The target was the small subunit of nitrite reductase (NADH).

Target sequence: MKARTRWDVVCTVEDLVPDSGIAVWTKDGPVAVFYLPHRLPALFAVSHTDPFSGSNVLARGITGDVGGEPVVASPLYKQHFSLRSGVCLEDDGVQVRTYPVLLDGDRILLELPVSADQMDTQAA

Starting binder: MEEFEELLKEVSKAFKKAGLEDEKIEFLKFVYETFHSLPNDPEELKRTYKEFVKLMKEILEELKKQ

Computed backbone of the complex, before any changes:
């Protein structure tokens, strides 16, 4: 793993919607952050982009539970993606990117990659 | 679930008050990684939940001494 990462604040607890996702814009593109208050962990983050359509829609998907696995169903094609692994349940050759997410006080942090250009900027 | 989150928030606040920001992030990351690595097993989840509740209470007690 050569890529460096850092923790960025992307939203606050007040922005979260119970049993649903919100879209946040990050340096790594749009990310869907899901808040499932009846689970442990309660927070999940995946790419907002549906890999089948290329549309930025996953935060608006319907959340659910398949055999204990937290999932989101894409609102366009209804494929289910694991919120833990990002793997599509209907086609295990397809996966959305997942992001580690932390609750720090009232702040929601995502672990995001740092680009090579950003690392070179620090050296200046 | 909200009870665990509230305890986690209290631990995070206690770390911040003690000036232990790096330790705070490492603890929050440890919680995240532990639960994300668990199999879908209700008994393992329940046991892990109880262990973290106990650990967080111990951390709060220890940080009160500072």
């Amino acid at each position: 793993m050569k890529a460096r990462t850092r923790w960025d604040v992307v939203c606050t607890v007040e922005d979260l919607v119970p049993d649903s996702g919100i879209a946040v814009w990050t340096k790594d593109g749009p990310v869907a952050v899901f808040y499932l208050p009846h689970r442990l962990p309660a927070l999940f983050a995946v790419s907002h982009t549906d890999p089948f359509s290329g549309s930025n829609v996953l935060a608006r998907g319907i959340t659910g539970d398949v055999g204990g696995e937290p999932v989101v169903a894409s609102p366009l094609y209804k494929q289910h993606f694991s919120l833990r692994s990002g793997v599509c349940l209907e086609d295990d050759g397809v996966q959305v990117r997942t992001y580690p997410v932390l609750l720090d006080g009232d702040r929601i942090l995502l672990e995001l990659p740092v680009s090579a250009d950003q690392m070179d900027t620090q050296a200046a | 679930m909200e009870e665990f989150e509230e305890l986690l928030k209290e631990v995070s606040k206690a770390f911040k008050k003690a000036g232990l920001e790096d330790e705070k992030i490492e603890f929050l990351k440890f919680v995240y990684e532990t639960f994300h690595s668990l199999p879908n097993d209700p008994e393992e989840l329940k046991r892990t939940y109880k262990e973290f509740v106990k650990l967080m209470k111990e951390i709060l007690e220890e940080l009160k001494k500072q």

All structures here were modelled, so every effect on binding is a prediction rather than a measurement.

The first mutant changed the binder's glutamate 5 to serine, lysine 9 to valine and tyrosine 32 to methionine, and was expected to hurt binding relative to the starting design, the initial reference. Originally, Glu5 hydrogen-bonded to target Tyr35, Lys9 formed a salt bridge with target Asp106, and Tyr32 lay against target Pro100 and Leu102. The mutant could not be placed reliably on the target, and no single mutation could be blamed.

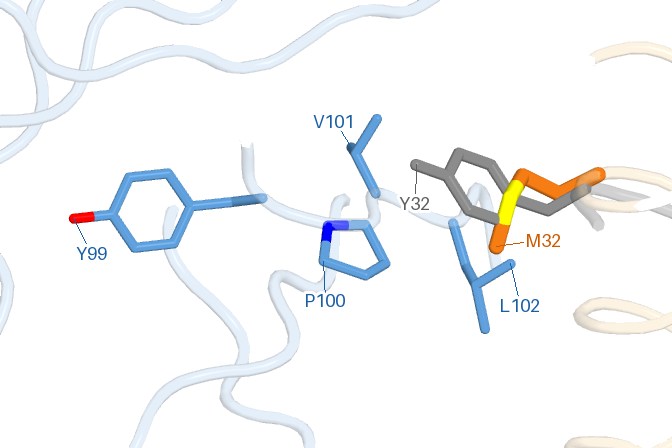
Tyrosine 32 to methionine, with the old side chain gray, the new one orange, and target Pro100 and Leu102 blue. The close-ups each come from a single predicted structure, whose polar contacts are dashed; the text follows the consensus of the predictions, so the two can differ.

Tyrosine 32 to threonine, alone, was also expected to hurt. Again no dependable binding arrangement emerged, suggesting that a short side chain on helix 2 could not replace the ring against target Pro100 and Leu102.

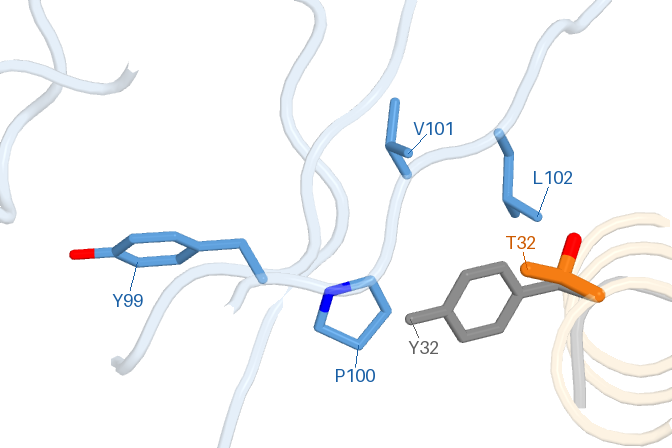
Tyrosine 32 to threonine beside target Pro100 and Leu102.

Glutamate 5 to tyrosine, in helix 1, was expected to help. The hydrogen bond to target Tyr35 gave way to packing against target Leu40, Ala42 and Leu103, plus a hydrogen bond to the Ala42 backbone. Tyrosine probably suited this patch by offering a ring to its nonpolar side chains and a hydroxyl to its backbone. This mutant became the reference.

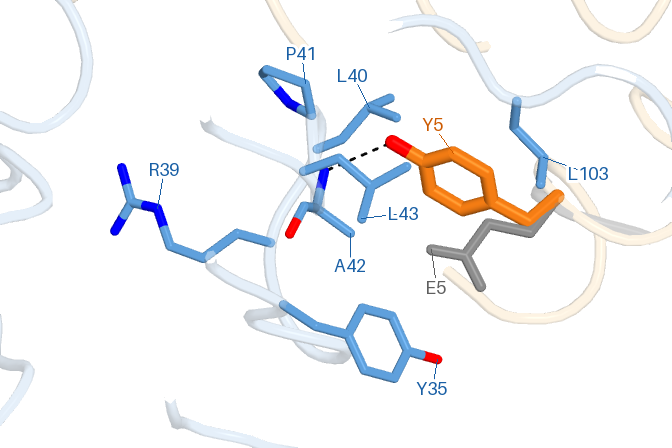
Glutamate 5 to tyrosine among target Tyr35, Leu40, Ala42 and Leu103.

Repeated on this background, tyrosine 32 to threonine was still expected to hurt. Where the ring had rested on target Pro100 and Leu102, threonine only grazed Val101 and Leu102, apparently lacking the reach.

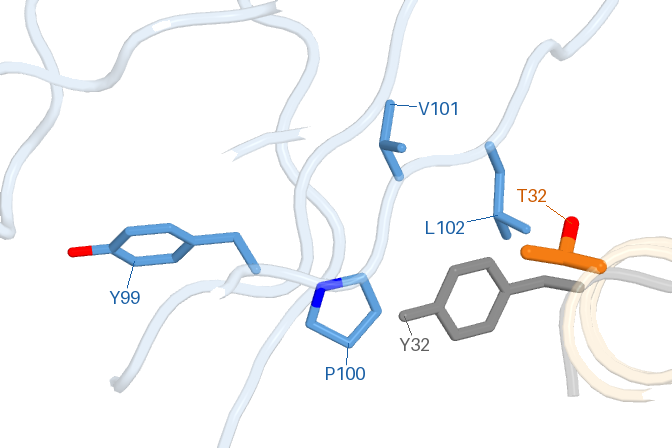
Tyrosine 32 to threonine near target Pro100, Val101 and Leu102.

Combining methionine 1 to proline, leucine 8 to glutamine and tyrosine 32 to threonine was expected to make little difference. Pro1 kept the contact with target Leu40 and added His38, Gln8 hydrogen-bonded to the backbone of target Leu103, and Thr32 met target Leu102. The first two mutations may have offset the loss of the ring, but none was kept.

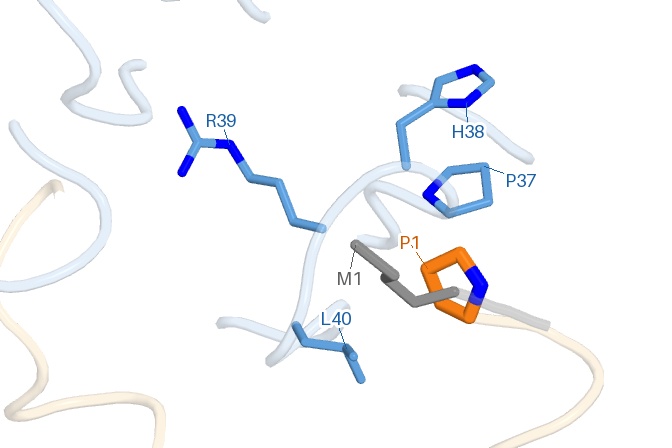
Methionine 1 to proline beside target His38 and Leu40.

By itself, leucine 8 to glutamine was predicted to be neutral. A marginal contact with target Leu103 became a hydrogen bond to its backbone. However, binder Lys9 left Leu103, and binder Ser12 lost its packing on target Asp104 and its bond to the Gly105 backbone. Gains and losses seemed to cancel, and the reference stood.

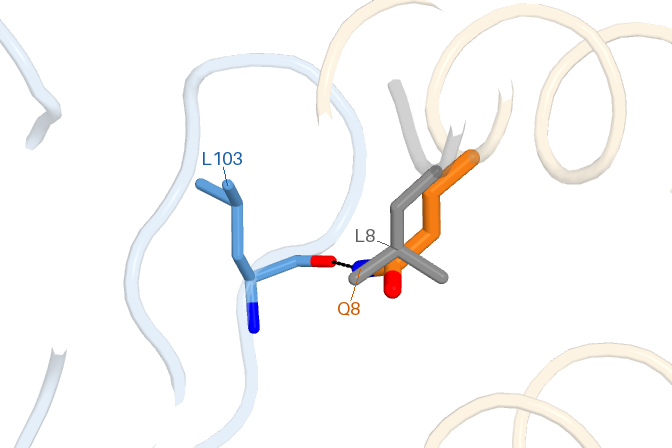
Leucine 8 to glutamine beside target Leu103.

No real change was expected from glutamate 2 to alanine. Neither side chain made a lasting contact with the target, and the mutation was not retained.

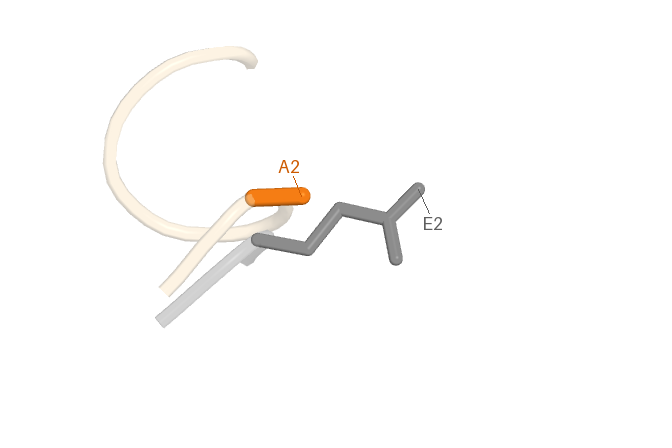
Glutamate 2 to alanine, with no target residue near enough to draw.

Serine 12 to leucine, isoleucine 25 to tryptophan and leucine 45 to methionine were together expected to hurt greatly. Ser12 had hydrogen-bonded to target Asp104 and the Gly105 backbone, while Ile25 had skimmed target Trp7 and Leu109, and Leu45 target Leu40. Lost hydrogen bonds or added bulk could have been responsible, but the modelled complex was too uncertain to tell.

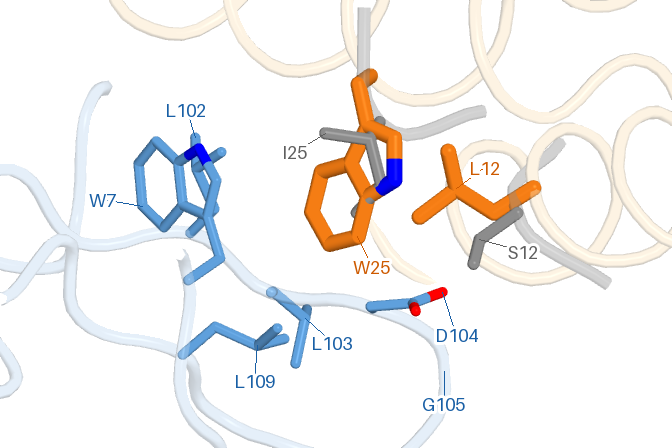
Isoleucine 25 to tryptophan and serine 12 to leucine near target Trp7, Asp104, Gly105 and Leu109.

A mutant with isoleucine 25 to methionine, lysine 29 to glutamine and histidine 36 to phenylalanine was expected neither to help nor to hurt. Met25 settled against target Trp7, Gln29 touched both Trp7 and Leu102, and Phe36 reached target Pro41, Phe44 and Arg84, though binder Phe35 lost Pro41. More contact did not mean better predicted binding, and the reference was unchanged.

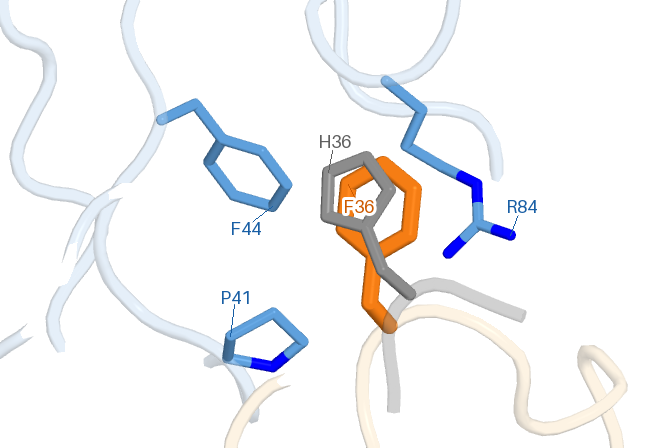
Histidine 36 to phenylalanine beside target Pro41, Phe44 and Arg84.

Leucine 8 to glutamine, histidine 36 to asparagine and proline 39 to glycine were together expected to help greatly. Gln8 again bonded to the backbone of target Leu103. Asn36 rested on target Pro41, whereas histidine had only brushed Arg84, and Gly39 came lightly against Arg84, where proline had made no steady contact. Binder Tyr32 gained packing on target Pro41, and in this model it hydrogen-bonded to the backbone of target Leu43. Binder Lys9 and Ile25 gained packing on target Asp106 and Trp7, respectively, while binder Phe4 and Tyr5 left target Leu40.

A smaller residue at 36 and a more flexible loop at 39 may have let the helices seat differently. Gln8 had been neutral alone, so the credit belonged to the combination. All three mutations were carried into the new reference.

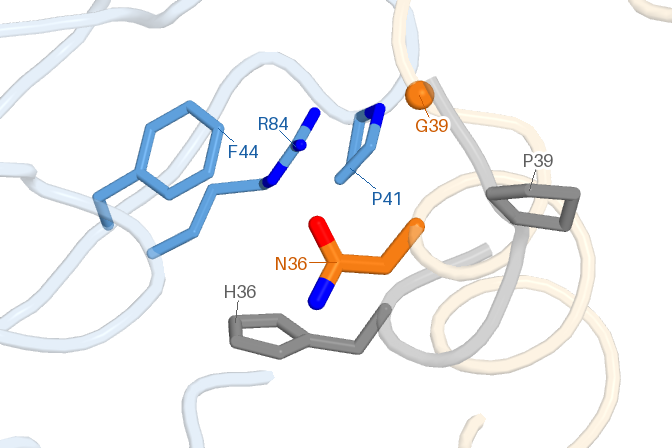
Histidine 36 to asparagine and proline 39 to glycine near target Pro41, Phe44 and Arg84.

Changing isoleucine 25 to methionine, tyrosine 32 to phenylalanine and phenylalanine 35 to tyrosine was expected to hurt badly. Met25 stayed on target Trp7, and Tyr35 touched target Pro41 as well as Leu40. Phe32, however, lacked the bond to the backbone of target Leu43, and both it and binder Asn36 lost Pro41. The missing hydroxyl was a plausible cause, though not isolated here.

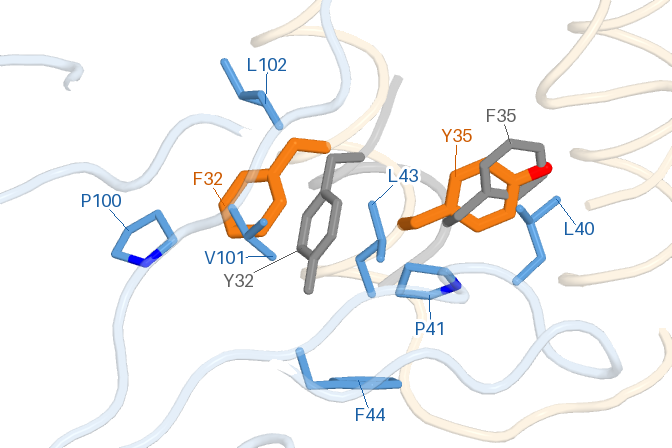
Tyrosine 32 to phenylalanine and phenylalanine 35 to tyrosine near target Leu40, Pro41, Leu43 and Leu102.

The mutant bearing leucine 28 to valine, lysine 29 to arginine and tyrosine 32 to leucine was likewise expected to hurt binding severely. All three original residues had pressed against target Leu102, and the mutant found no convincing placement. Reshaping this face of helix 2 probably spoiled the fit around that leucine.

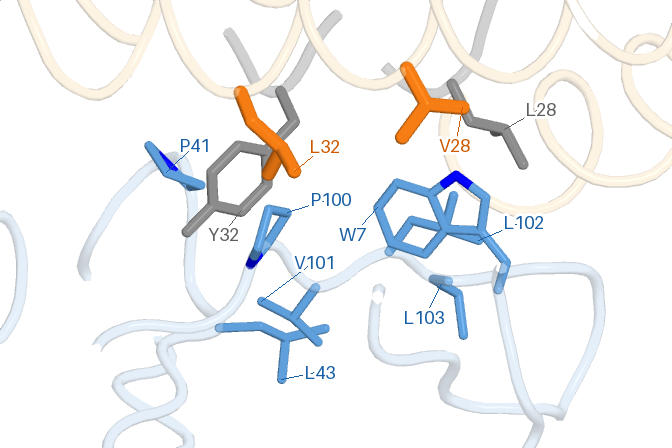
Tyrosine 32 to leucine and leucine 28 to valine near target Trp7, Pro41 and Leu102.

Tyrosine 32 to phenylalanine, on its own, was expected to hurt greatly. The ring kept target Pro41 but traded Val101 and Leu102 for Pro100, and the bond to the Leu43 backbone vanished. Since only a hydroxyl had been removed, that group likely both supplied a hydrogen bond and positioned the ring.

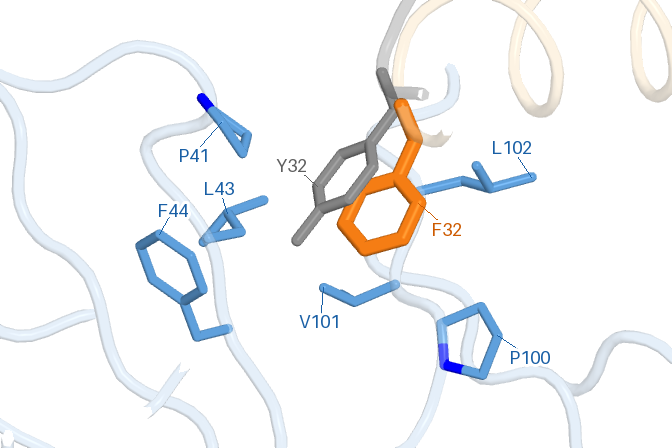
Tyrosine 32 to phenylalanine among target Pro41, Leu43, Pro100 and Leu102.

Enlarging phenylalanine 35 to tryptophan was expected to hurt substantially. Trp35 kept target Leu40 and added Pro41, but binder Lys29 lost target Trp7 and Leu102, and binder Tyr32 lost its bond to target Leu43. The larger ring seemed to gain local contact by displacing the rest of helix 2.

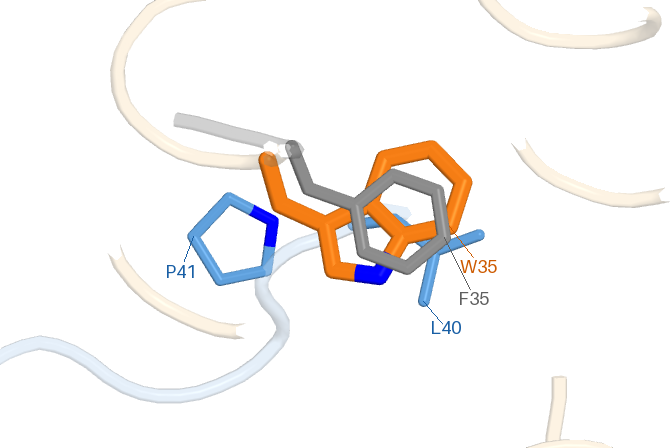
Phenylalanine 35 to tryptophan beside target Leu40 and Pro41.

Taken together, methionine 1 to leucine, lysine 29 to tyrosine and tyrosine 32 to phenylalanine were expected to hurt badly. Met1 had contacted target Leu40, and Lys29 target Trp7 and Leu102, but the new contacts could not be modelled with confidence. Phe32 had already carried a large penalty alone, so little could be learned about the other two mutations.

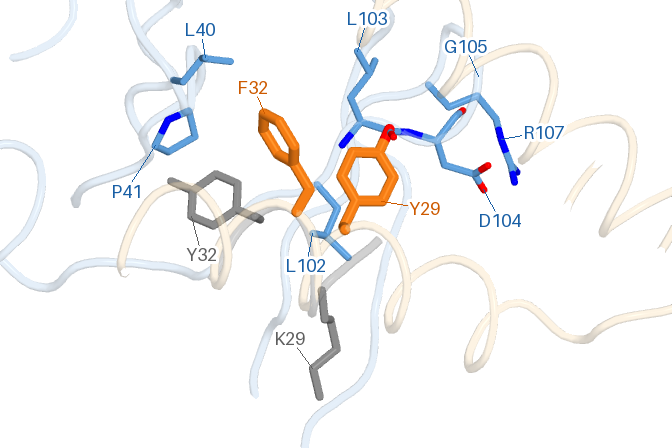
Tyrosine 32 to phenylalanine and lysine 29 to tyrosine, overlaid on the earlier design's position, with target Leu40, Pro41, Leu102 and Asp104.

Asparagine 36 to arginine was expected to hurt. Arg36 stayed on target Pro41 and added hydrogen bonds with target Arg84, while binder Lys9 lost its packing on target Asp106. These contacts did not clearly explain the result.

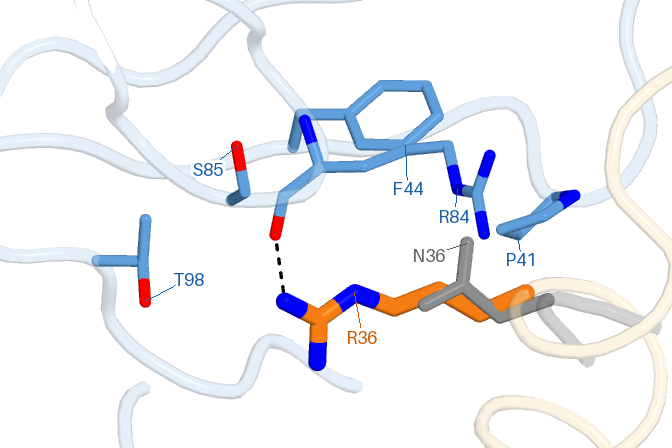
Asparagine 36 to arginine near target Pro41, Phe44 and Arg84.

The combination of lysine 24 to asparagine, phenylalanine 35 to methionine and asparagine 36 to tyrosine was expected to hurt severely. It removed the charge that had paired with target Asp104 and replaced the side chains resting on target Leu40 and Pro41. No trustworthy complex emerged, and the three effects could not be separated.

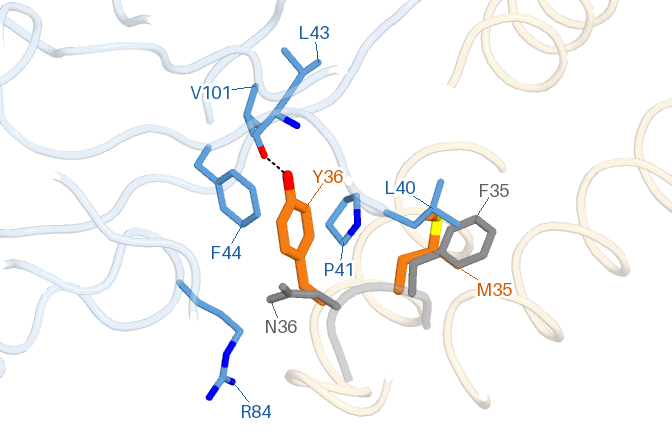
Asparagine 36 to tyrosine and phenylalanine 35 to methionine near target Leu40, Pro41 and Arg84.

Shortening tyrosine 32 to asparagine was expected to hurt. Asn32 scarcely reached target Pro41, Val101 and Leu102, and made no bond to Leu43. A polar group was apparently insufficient without the ring's length and surface.

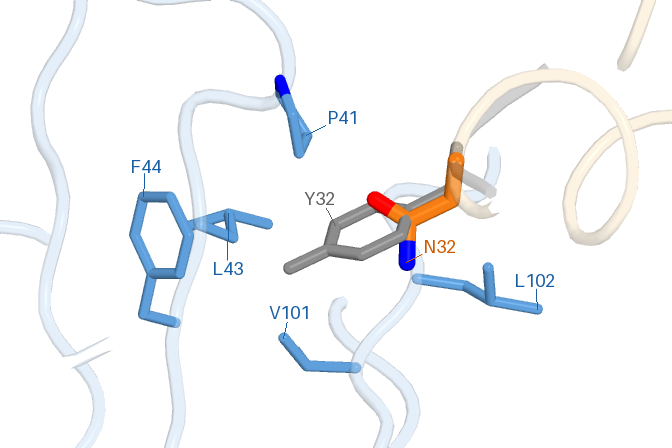
Tyrosine 32 to asparagine among target Pro41, Leu43, Val101 and Leu102.

Phenylalanine 35 to histidine was also expected to hurt. His35 retained target Leu40 and added Pro41, and binder Asn36 gained a hydrogen bond to target Arg84. No lost contact accounted for the outcome, though a more polar ring may have suited this nonpolar patch less well.

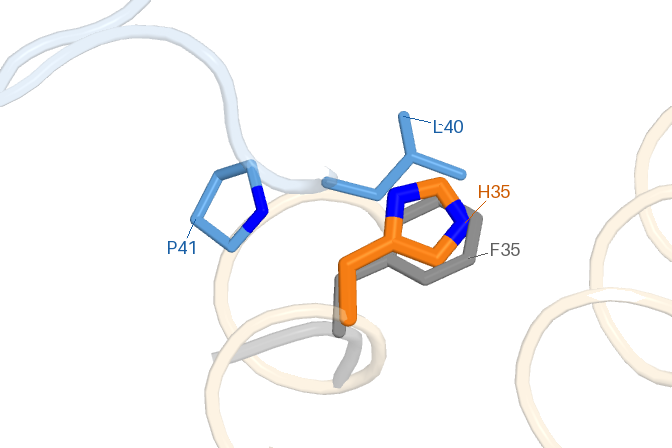
Phenylalanine 35 to histidine beside target Leu40 and Pro41.

The best design overall carried glutamate 5 to tyrosine, leucine 8 to glutamine, histidine 36 to asparagine and proline 39 to glycine, and was predicted to bind far better than the start.

Final binder: MEEFYELQKEVSKAFKKAGLEDEKIEFLKFVYETFNSLGNDPEELKRTYKEFVKLMKEILEELKKQ

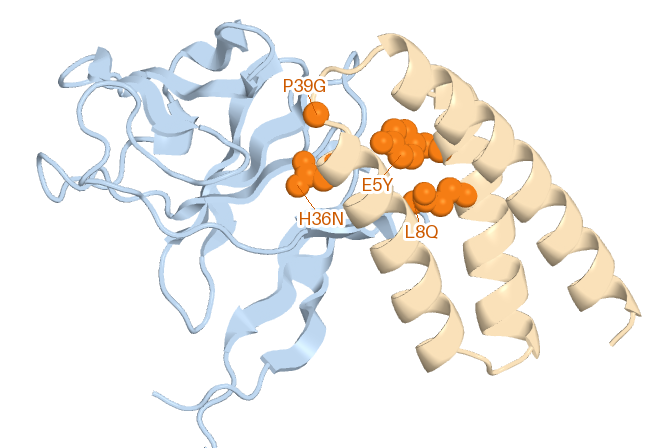
The final complex, with the target pale blue, the binder pale orange and the side chains that differ from the start as orange spheres.

Against this target, the predictions favored binder tyrosines at positions 5 and 32, each combining nonpolar packing with a hydrogen bond to the target's backbone. Tyr5 lay on target Ala42 and Leu103 and bonded to Ala42, while Tyr32 lay on target Pro41, Val101 and Leu102 and bonded to Leu43. At binder position 35, phenylalanine was preferred against target Leu40, and binder Gln8, Asn36 and Gly39 were favored as a set. The best model also placed binder Ile25, Leu28 and Lys29 across target Trp7 and Leu102, and met target Asp104 and Asp106 with binder Lys9, Ser12 and Lys24, although none of these positions was tested alone.

The predictions argued against removing the ring or hydroxyl of Tyr32, against tryptophan or histidine at 35, and against arginine at 36. Extra local contact offered no assurance of better predicted binding, especially when it came at the expense of the hydrogen bond made by Tyr32.